The target is tail assembly chaperone gp38 from Yersinia.

Target sequence: MKINILDKNGFYVEDHVEGELPTYWTKDLVGNGYYKAQYQEANIDVDTGEWTGGTWVETSGPSLDDLNRAKQQFNDDSIIKKNQMINDASTRISILNDRIEIGEERQDELLEWKLYRIALDDIDISIIPIVWPVIPSR

Starting minibinder: SRLMELIETAEELEVIIAELEAVEEELMQALFPVMDRGLESEEDQEEFERLSSELDETLIEIHKHANEYRKTMRKIEEELNQ

The two are predicted to dock like this:
């Protein structure tokens, strides 16, 4: 049974899966997305230490350390996104070349995808905001 | 029906949360260049404080709607188990 450990003031401490029950705890799991979560307005069972019926509140936003970690994650995600979009464009271009080879008139569409891939390659992800080129409609 | 109303409420909350998360992302991205400059000038320190305050407010709104979403999903589950 998974629970959340609380401090004496109702702040989230950590998840608890097995072992002896902690002093204060709740079955109403906080989930993700909080920087400093507090379980407010709960009823506390003094015999068990269980907190029930409360509401999770974000009492503080990200610290400077949290923001630095978010920046690194954003950079990592941007690299992955750029590479994925380039790879997808390369696949589309390869298919369009095959279609032209068998006689289809796709030269304008091919040019659009090549320009799109060049625009992606030109992106410097270290410059924020990143302006992603519009994907061709064809 | 009651179930359909709950589903519509959940869908509306998903849209609101997504819009707020987009604002959060924009605020984070606006903070990153200010942080990279090292917060040396008074102008940069003031901008950091302004953006940080807006981010805190946005996070409060996200979690407020996330709590409403969780309650709505529990009610949907209850309706499905009746």
């Amino acid at each position: 049974m998974k629970i959340n450990i609380l401090d004496k003031n109702g702040f989230y401490v950590e998840d608890h899966v097995e072992g002896e029950l902690p002093t204060y705890w709740t079955k109403d799991l906080v989930g993700n997305g909080y920087y400093k979560a507090q379980y407010q307005e709960a009823n506390i069972d003094v015999d068990t230490g269980e907190w029930t019926g409360g509401t999770w509140v974000e009492t503080s936003g990200p610290s400077l350390d949290d923001l630095n970690r978010a920046k690194q994650q954003f950079n990592d995600d941007s690299i992955i996104k750029k590479n994925q979009m380039i790879n997808d464009a390369s696949t589309r271009i390869s298919i369009l070349n095959d279609r032209i080879e068998i006689g289809e008139e796709r030269q304008d569409e091919l040019l659009e995808w090549k320009l799109y891939r060049i625009a992606l390659d030109d992106i410097d992800i270290s410059i924020i905001p990143i302006v992603w080129p519009v994907i061709p409609s064809r | 029906s009651r179930l359909m109303e709950l589903i519509e409420t959940a869908e509306e909350l998903e849209v609101i949360i997504a819009e707020l998360e987009a604002v959060e992302e924009e605020l984070m991205q606006a903070l990153f260049p200010v942080m990279d400059r090292g917060l040396e000038s008074e102008e940069d320190q003031e901008e950091f404080e302004r953006l940080s305050s807006e981010l805190d407010e946005t996070l409060i709104e996200i979690h407020k709607h996330a709590n409403e979403y969780r309650k709505t999903m529990r009610k949907i589950e209850e309706e499905l188990n009746q």

All structures and binding outcomes described here were predicted by computation, and none was measured.

The first mutant changed the binder's phenylalanine 32 to glutamate and arginine 70 to asparagine. It showed a large predicted loss against the starting design, which served as the baseline, and could not be placed reliably on the target. Phe32, in helix 1, had rested against the target's Ala70, Lys71, Phe74 and Ile128. Arg70, in helix 2, had formed a salt bridge with target Asp28 and a hydrogen bond to the backbone of target Leu29. A carboxylate in a largely nonpolar site and the removal of a charge pair could each have been costly.

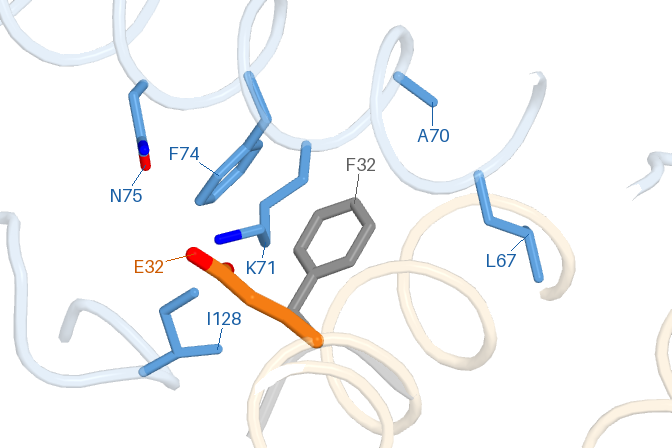
Phenylalanine 32 (gray) to glutamate (orange), overlaid on the earlier pose, with target residues in blue, including Ala70, Lys71, Phe74 and Ile128. Each close-up shows one of several predicted models, with close polar atoms joined by dashes; the text follows the consensus of the predictions, so the two can differ.

Swapping glutamine 29 to tyrosine and methionine 35 to asparagine was predicted to impair binding severely, and the model found no dependable arrangement of the two chains. Gln29 had touched the target's Phe74, while Met35 had lain along its Leu67 and Asn68. Short, polar asparagine is a poor substitute for methionine beside a leucine, though the bulk of the tyrosine may also have mattered.

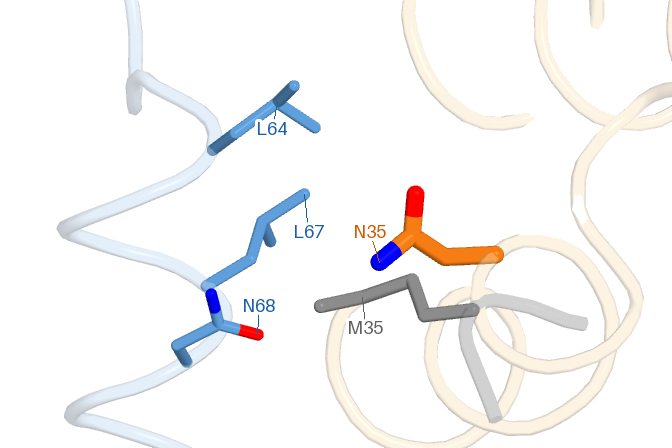
Methionine 35 to asparagine, with target Leu64, Leu67 and Asn68.

With phenylalanine 48 changed to tryptophan and leucine 55 to arginine, predicted affinity fell steeply and the binder's position was uncertain. Both original residues had made nonpolar contacts from helix 2, Phe48 with target Leu64 and Leu67, and Leu55 with target Pro62. The larger ring may have fitted badly, and a proline offers no partner for arginine's charge.

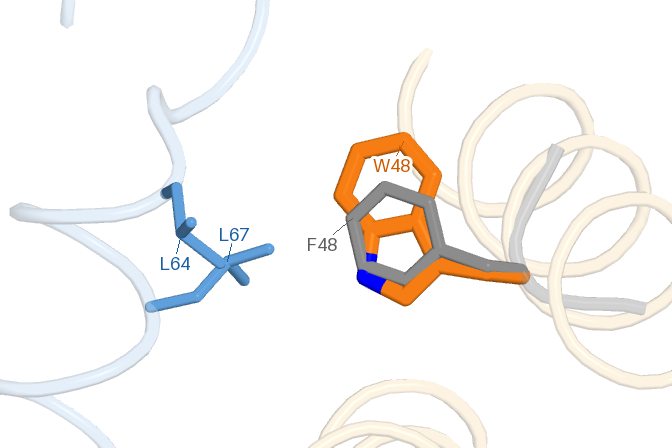
Phenylalanine 48 to tryptophan, overlaid on the earlier pose, with target Leu64 and Leu67.

The mutant carrying leucine 55 to tryptophan and leucine 59 to isoleucine scored below the baseline. Trp55 kept the contact with target Pro62 and reached target Leu67, and Ile59 still met target Tyr35. The binder's Met28, however, shifted from the target's Leu67 to its Phe74. The tryptophan may have disturbed neighboring packing, or the β-branched isoleucine may have suited the helix less well.

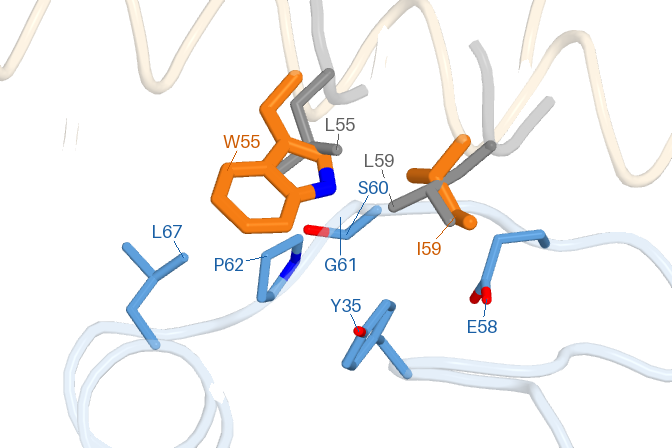
Leucine 55 to tryptophan and leucine 59 to isoleucine, with target Tyr35, Pro62 and Leu67.

Leucine 55 to alanine, together with arginine 70 to tyrosine, brought a large predicted loss. Neither new side chain held a lasting contact. Alanine was presumably too short to reach target Pro62, and tyrosine could not replace the salt bridge to target Asp28. The binder's Phe48 also parted from target Leu64.

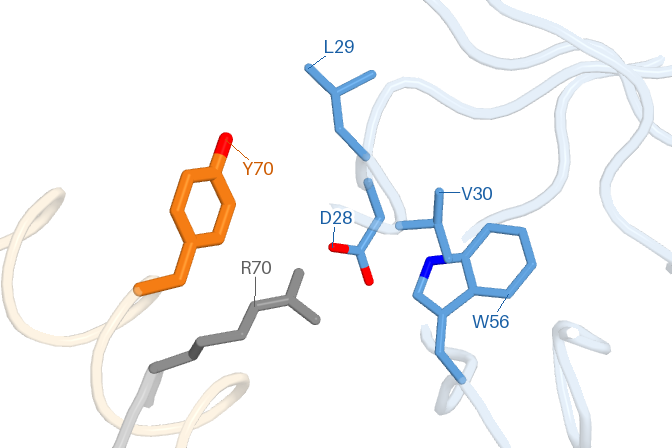
Arginine 70 to tyrosine, with target Asp28, Leu29, Val30 and Trp56.

Pairing methionine 35 to asparagine with asparagine 67 to aspartate was predicted to destabilize the complex. Asn35 still touched the target's Leu67 but no longer its Asn68. The binder's Asn67 had hydrogen-bonded to the backbone of target Trp56, and aspartate lost that bond, perhaps because its side chain cannot donate hydrogen bonds as an amide does.

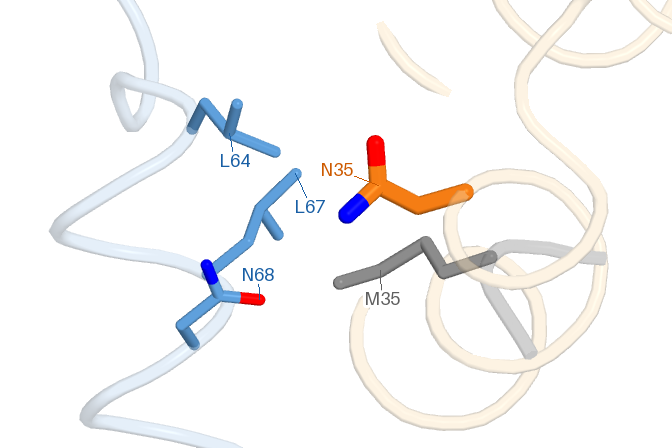
Methionine 35 to asparagine, with target Leu64, Leu67 and Asn68.

When proline 33 and aspartate 36 were both changed to tryptophan, predicted affinity fell. Trp33 extended the proline's contact with target Ile128 to target Pro129. Trp36 lay against target Lys71 but gave up the aspartate's salt bridge to it. Binder Met35 and Phe48 also lost their respective contacts with target Asn68 and Leu64. The added surface apparently did not repay these losses.

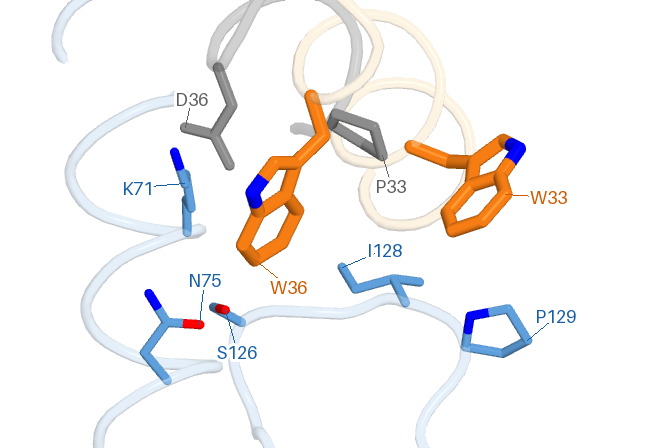
Proline 33 and aspartate 36 to tryptophan, with target Lys71, Ser126, Ile128 and Pro129.

Proline 33 to alanine, combined with serine 52 to tyrosine, gave a predicted gain. Ser52 had made no lasting contact, whereas Tyr52 lay against the target's Pro62 and Leu67 and hydrogen-bonded to the backbone of that proline. Tyrosine suits such a site by offering both a flat ring and a hydroxyl. Ala33 only grazed target Ile128, but replacing a proline may have steadied helix 1, so the credit could not be divided. Although binder Leu31 and Phe48 each lost a leucine contact, binder Asn67 picked up target Thr55. This mutant became the baseline.

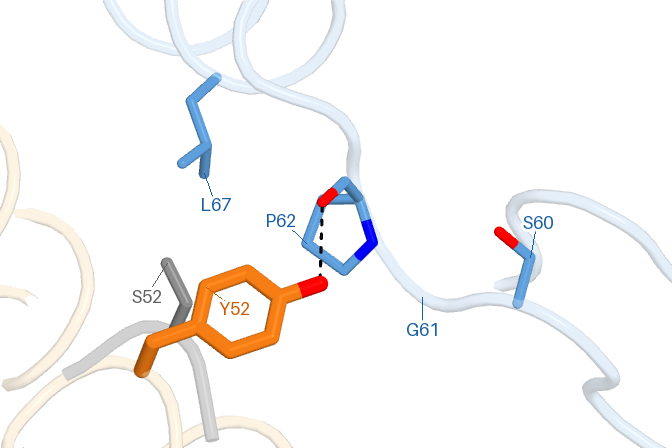
Serine 52 to tyrosine, with target Ser60, Gly61, Pro62 and Leu67.

Aspartate 36 to glutamate and leucine 59 to phenylalanine were together predicted to impair binding sharply. Glu36 kept the salt bridge with target Lys71, and Phe59 reached beyond the target's Tyr35 to its Glu58 and Gly61. Further along helix 2, Asn67 left target Thr55, and Arg74 lost a salt bridge that it had made with target Asp28 in the baseline. The larger ring may have displaced that helix, but the local contacts did not explain so large a drop.

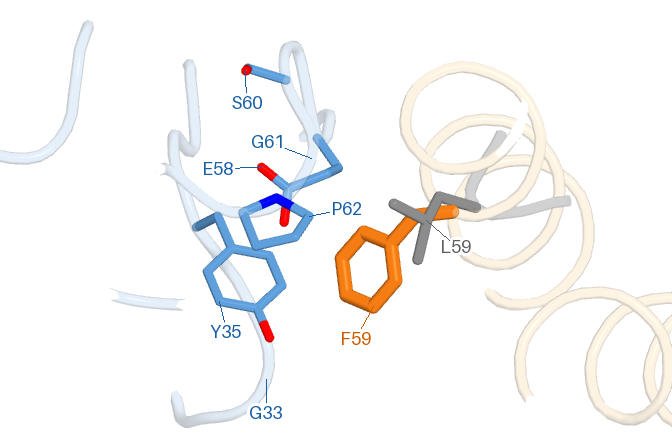
Leucine 59 to phenylalanine, with target Tyr35, Glu58 and Gly61.

Changing phenylalanine 32 to leucine and alanine 33 back to proline left the mutant scoring far below the baseline. Leu32 kept the target's Lys71 and Phe74 but missed its Ala70 and Ile128. Pro33 regained contact with target Ile128, while Tyr52 slipped off target Leu67. Leucine probably filled the site less completely than the ring, and proline may have strained the helix.

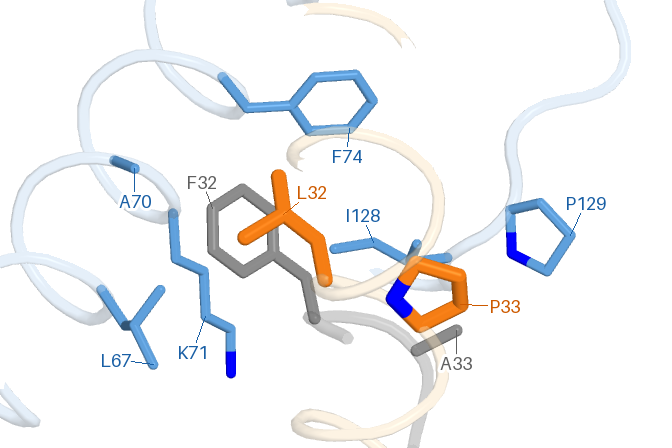
Phenylalanine 32 to leucine and alanine 33 to proline, with target Ala70, Lys71, Phe74 and Ile128.

Predicted affinity rose with aspartate 36 to asparagine and aspartate 56 to phenylalanine. Asn36 traded the salt bridge for hydrogen bonds to target Lys71 and the backbone of target Ser126, plausibly because an amide can both accept and donate. Asp56 had lacked a regular partner, but Phe56 settled on target Ser60 and Gly61, where small residues can let a ring approach the backbone. Binder Ala33 also closed on target Ile128, and Met35 on target Lys71. Either swap could have supplied the gain, and both entered the baseline.

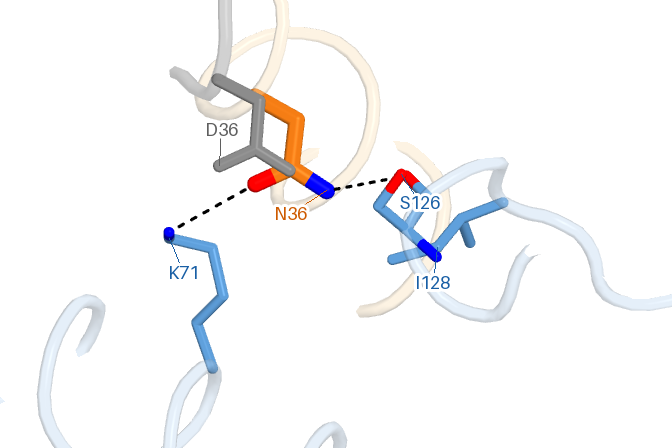
Aspartate 36 to asparagine, with target Lys71, Ser126 and Ile128.

Alanine 22 to glycine with leucine 31 to isoleucine made no appreciable difference to predicted binding, and the baseline stood. Position 22 had no persistent target contact in either form. Ile31 sat against target Leu67, which the leucine had only brushed, without evident benefit.

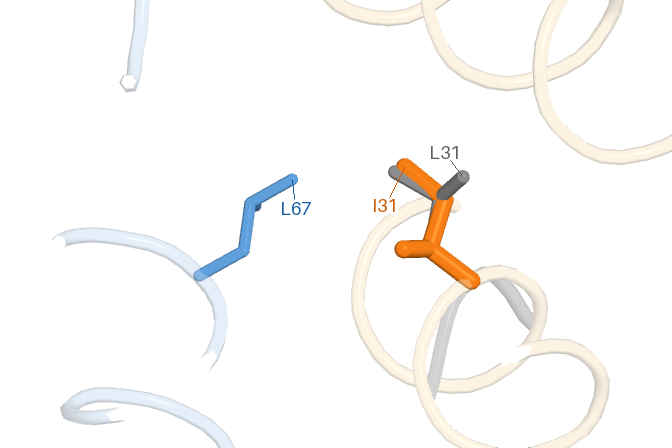
Leucine 31 to isoleucine, with target Leu67.

A mutant with histidine 63 to phenylalanine and lysine 71 to histidine scored about level with the baseline. Phe63 covered the same target residues as the histidine, Gly33, Tyr34 and Glu58, but lost the hydrogen bond to the glycine's backbone. Binder position 71 remained peripheral, skimming target Gly54 in place of Thr55.

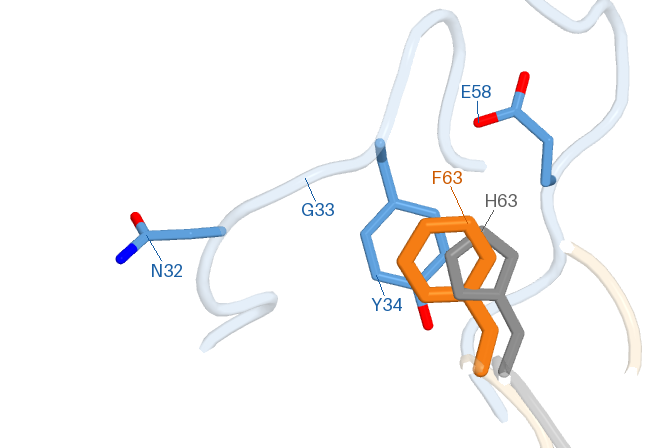
Histidine 63 to phenylalanine, with target Gly33, Tyr34 and Glu58.

Isoleucine 60 to lysine, joined to histidine 63 to phenylalanine, left predicted affinity essentially unchanged. Ile60 had been at the fringe of target Glu58, and Lys60 formed no lasting pair with it despite the opposite charge. Phe63 again preserved the histidine's packing.

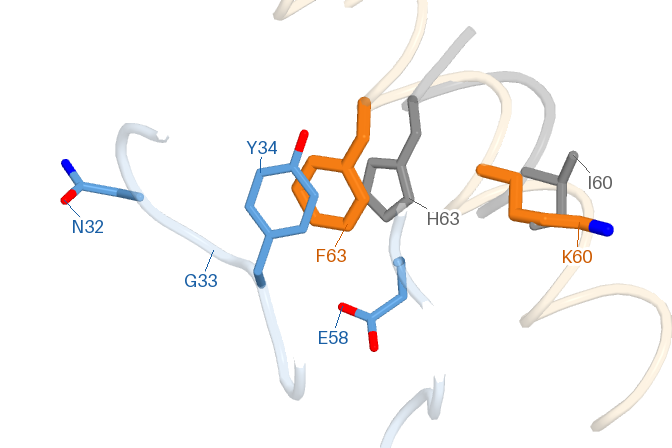
Isoleucine 60 to lysine and histidine 63 to phenylalanine, with target Gly33, Tyr34 and Glu58.

Returning asparagine 36 to aspartate and tyrosine 52 to serine produced a predicted loss. Asp36 restored the salt bridge with target Lys71 but lacked the bond to target Ser126, and Ser52 reached neither Pro62 nor Leu67 of the target. Other contacts shifted, with binder Gln29 gaining a hydrogen bond to the backbone of target Ile130 and Phe56 leaving target Gly61. Since Ala33 and Phe56 were still present, the result supported the value of Asn36, Tyr52 or both.

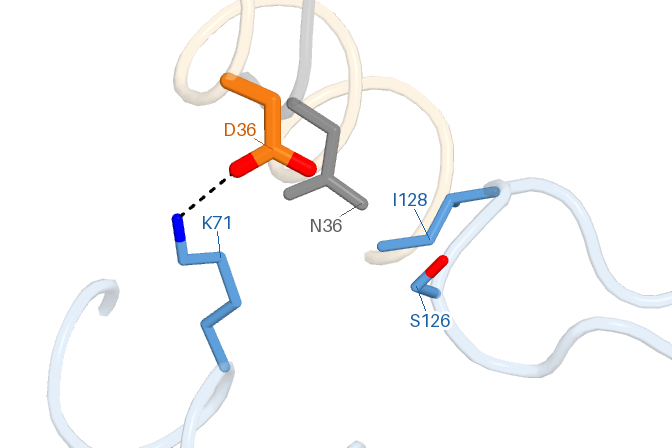
Asparagine 36 to aspartate, with target Lys71, Ser126 and Ile128.

The combination of leucine 31 to isoleucine and lysine 71 to histidine was neutral for predicted binding. Ile31 again met target Leu67, while His71 stayed clear of the target. Both positions appeared tolerant of these swaps.

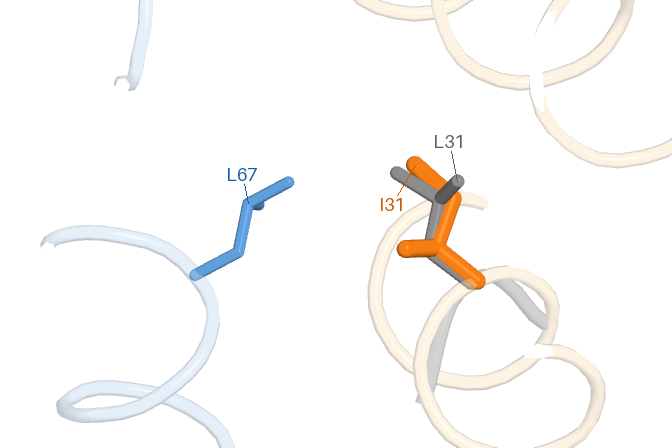
Leucine 31 to isoleucine, with target Leu67.

Histidine 63 to phenylalanine, this time with lysine 75 to alanine, gave neither a predicted gain nor a loss. Position 75 lay outside the interface, and Phe63 kept its contacts with target Gly33, Tyr34 and Glu58. Three similar results suggested that a ring could serve here without the hydrogen bond. The baseline was retained.

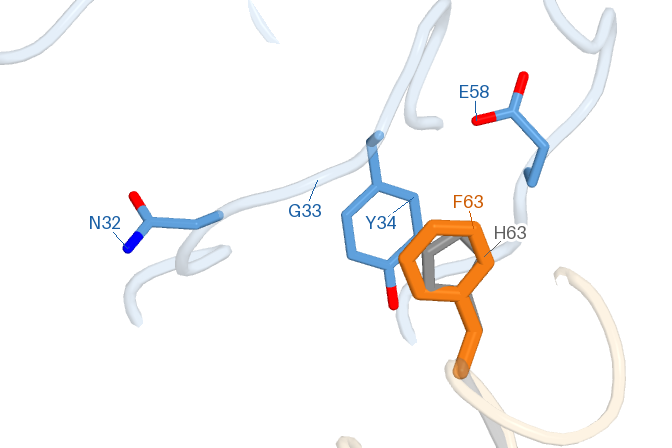
Histidine 63 to phenylalanine, with target Gly33, Tyr34 and Glu58.

The best design carried proline 33 to alanine, aspartate 36 to asparagine, serine 52 to tyrosine and aspartate 56 to phenylalanine. It showed a large predicted gain over the start, with a confidently modelled interface.

Final sequence: SRLMELIETAEELEVIIAELEAVEEELMQALFAVMNRGLESEEDQEEFERLYSELFETLIEIHKHANEYRKTMRKIEEELNQ

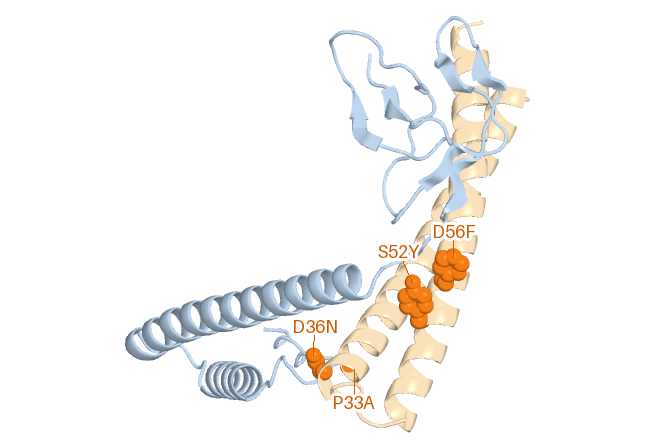
The final complex, with the target pale blue, the binder pale orange and side chains that differ from the start as orange spheres.

The predictions favor a binder that covers the target's nonpolar helical surface, with Phe32 against its Ala70, Lys71 and Phe74, and Met28, Met35 and Phe48 around its Leu67. Beside these, they favor alanine at position 33 and an amide at 36 that links the target's Lys71 and Ser126. The target loop from Ser60 to Pro62 is best served by Tyr52, Leu55 and Phe56, and target Tyr35 by Leu59. Position 63 accepts histidine or phenylalanine, while Asn67 bonds to the backbone of target Trp56 and an arginine, at 70 initially and 74 in the final model, pairs with target Asp28.

Because all swaps came in pairs, the cautions are inferences. The predictions argue against a smaller or charged residue at binder position 32, a short polar one at 35, replacing the leucines at 55 and 59, and removing Asn67 or Arg70. Added bulk accompanied predicted gains at 52 and 56, where the original side chains had gone unused, but predicted losses at 33, 36, 48, 55 and 59, which already touched the target.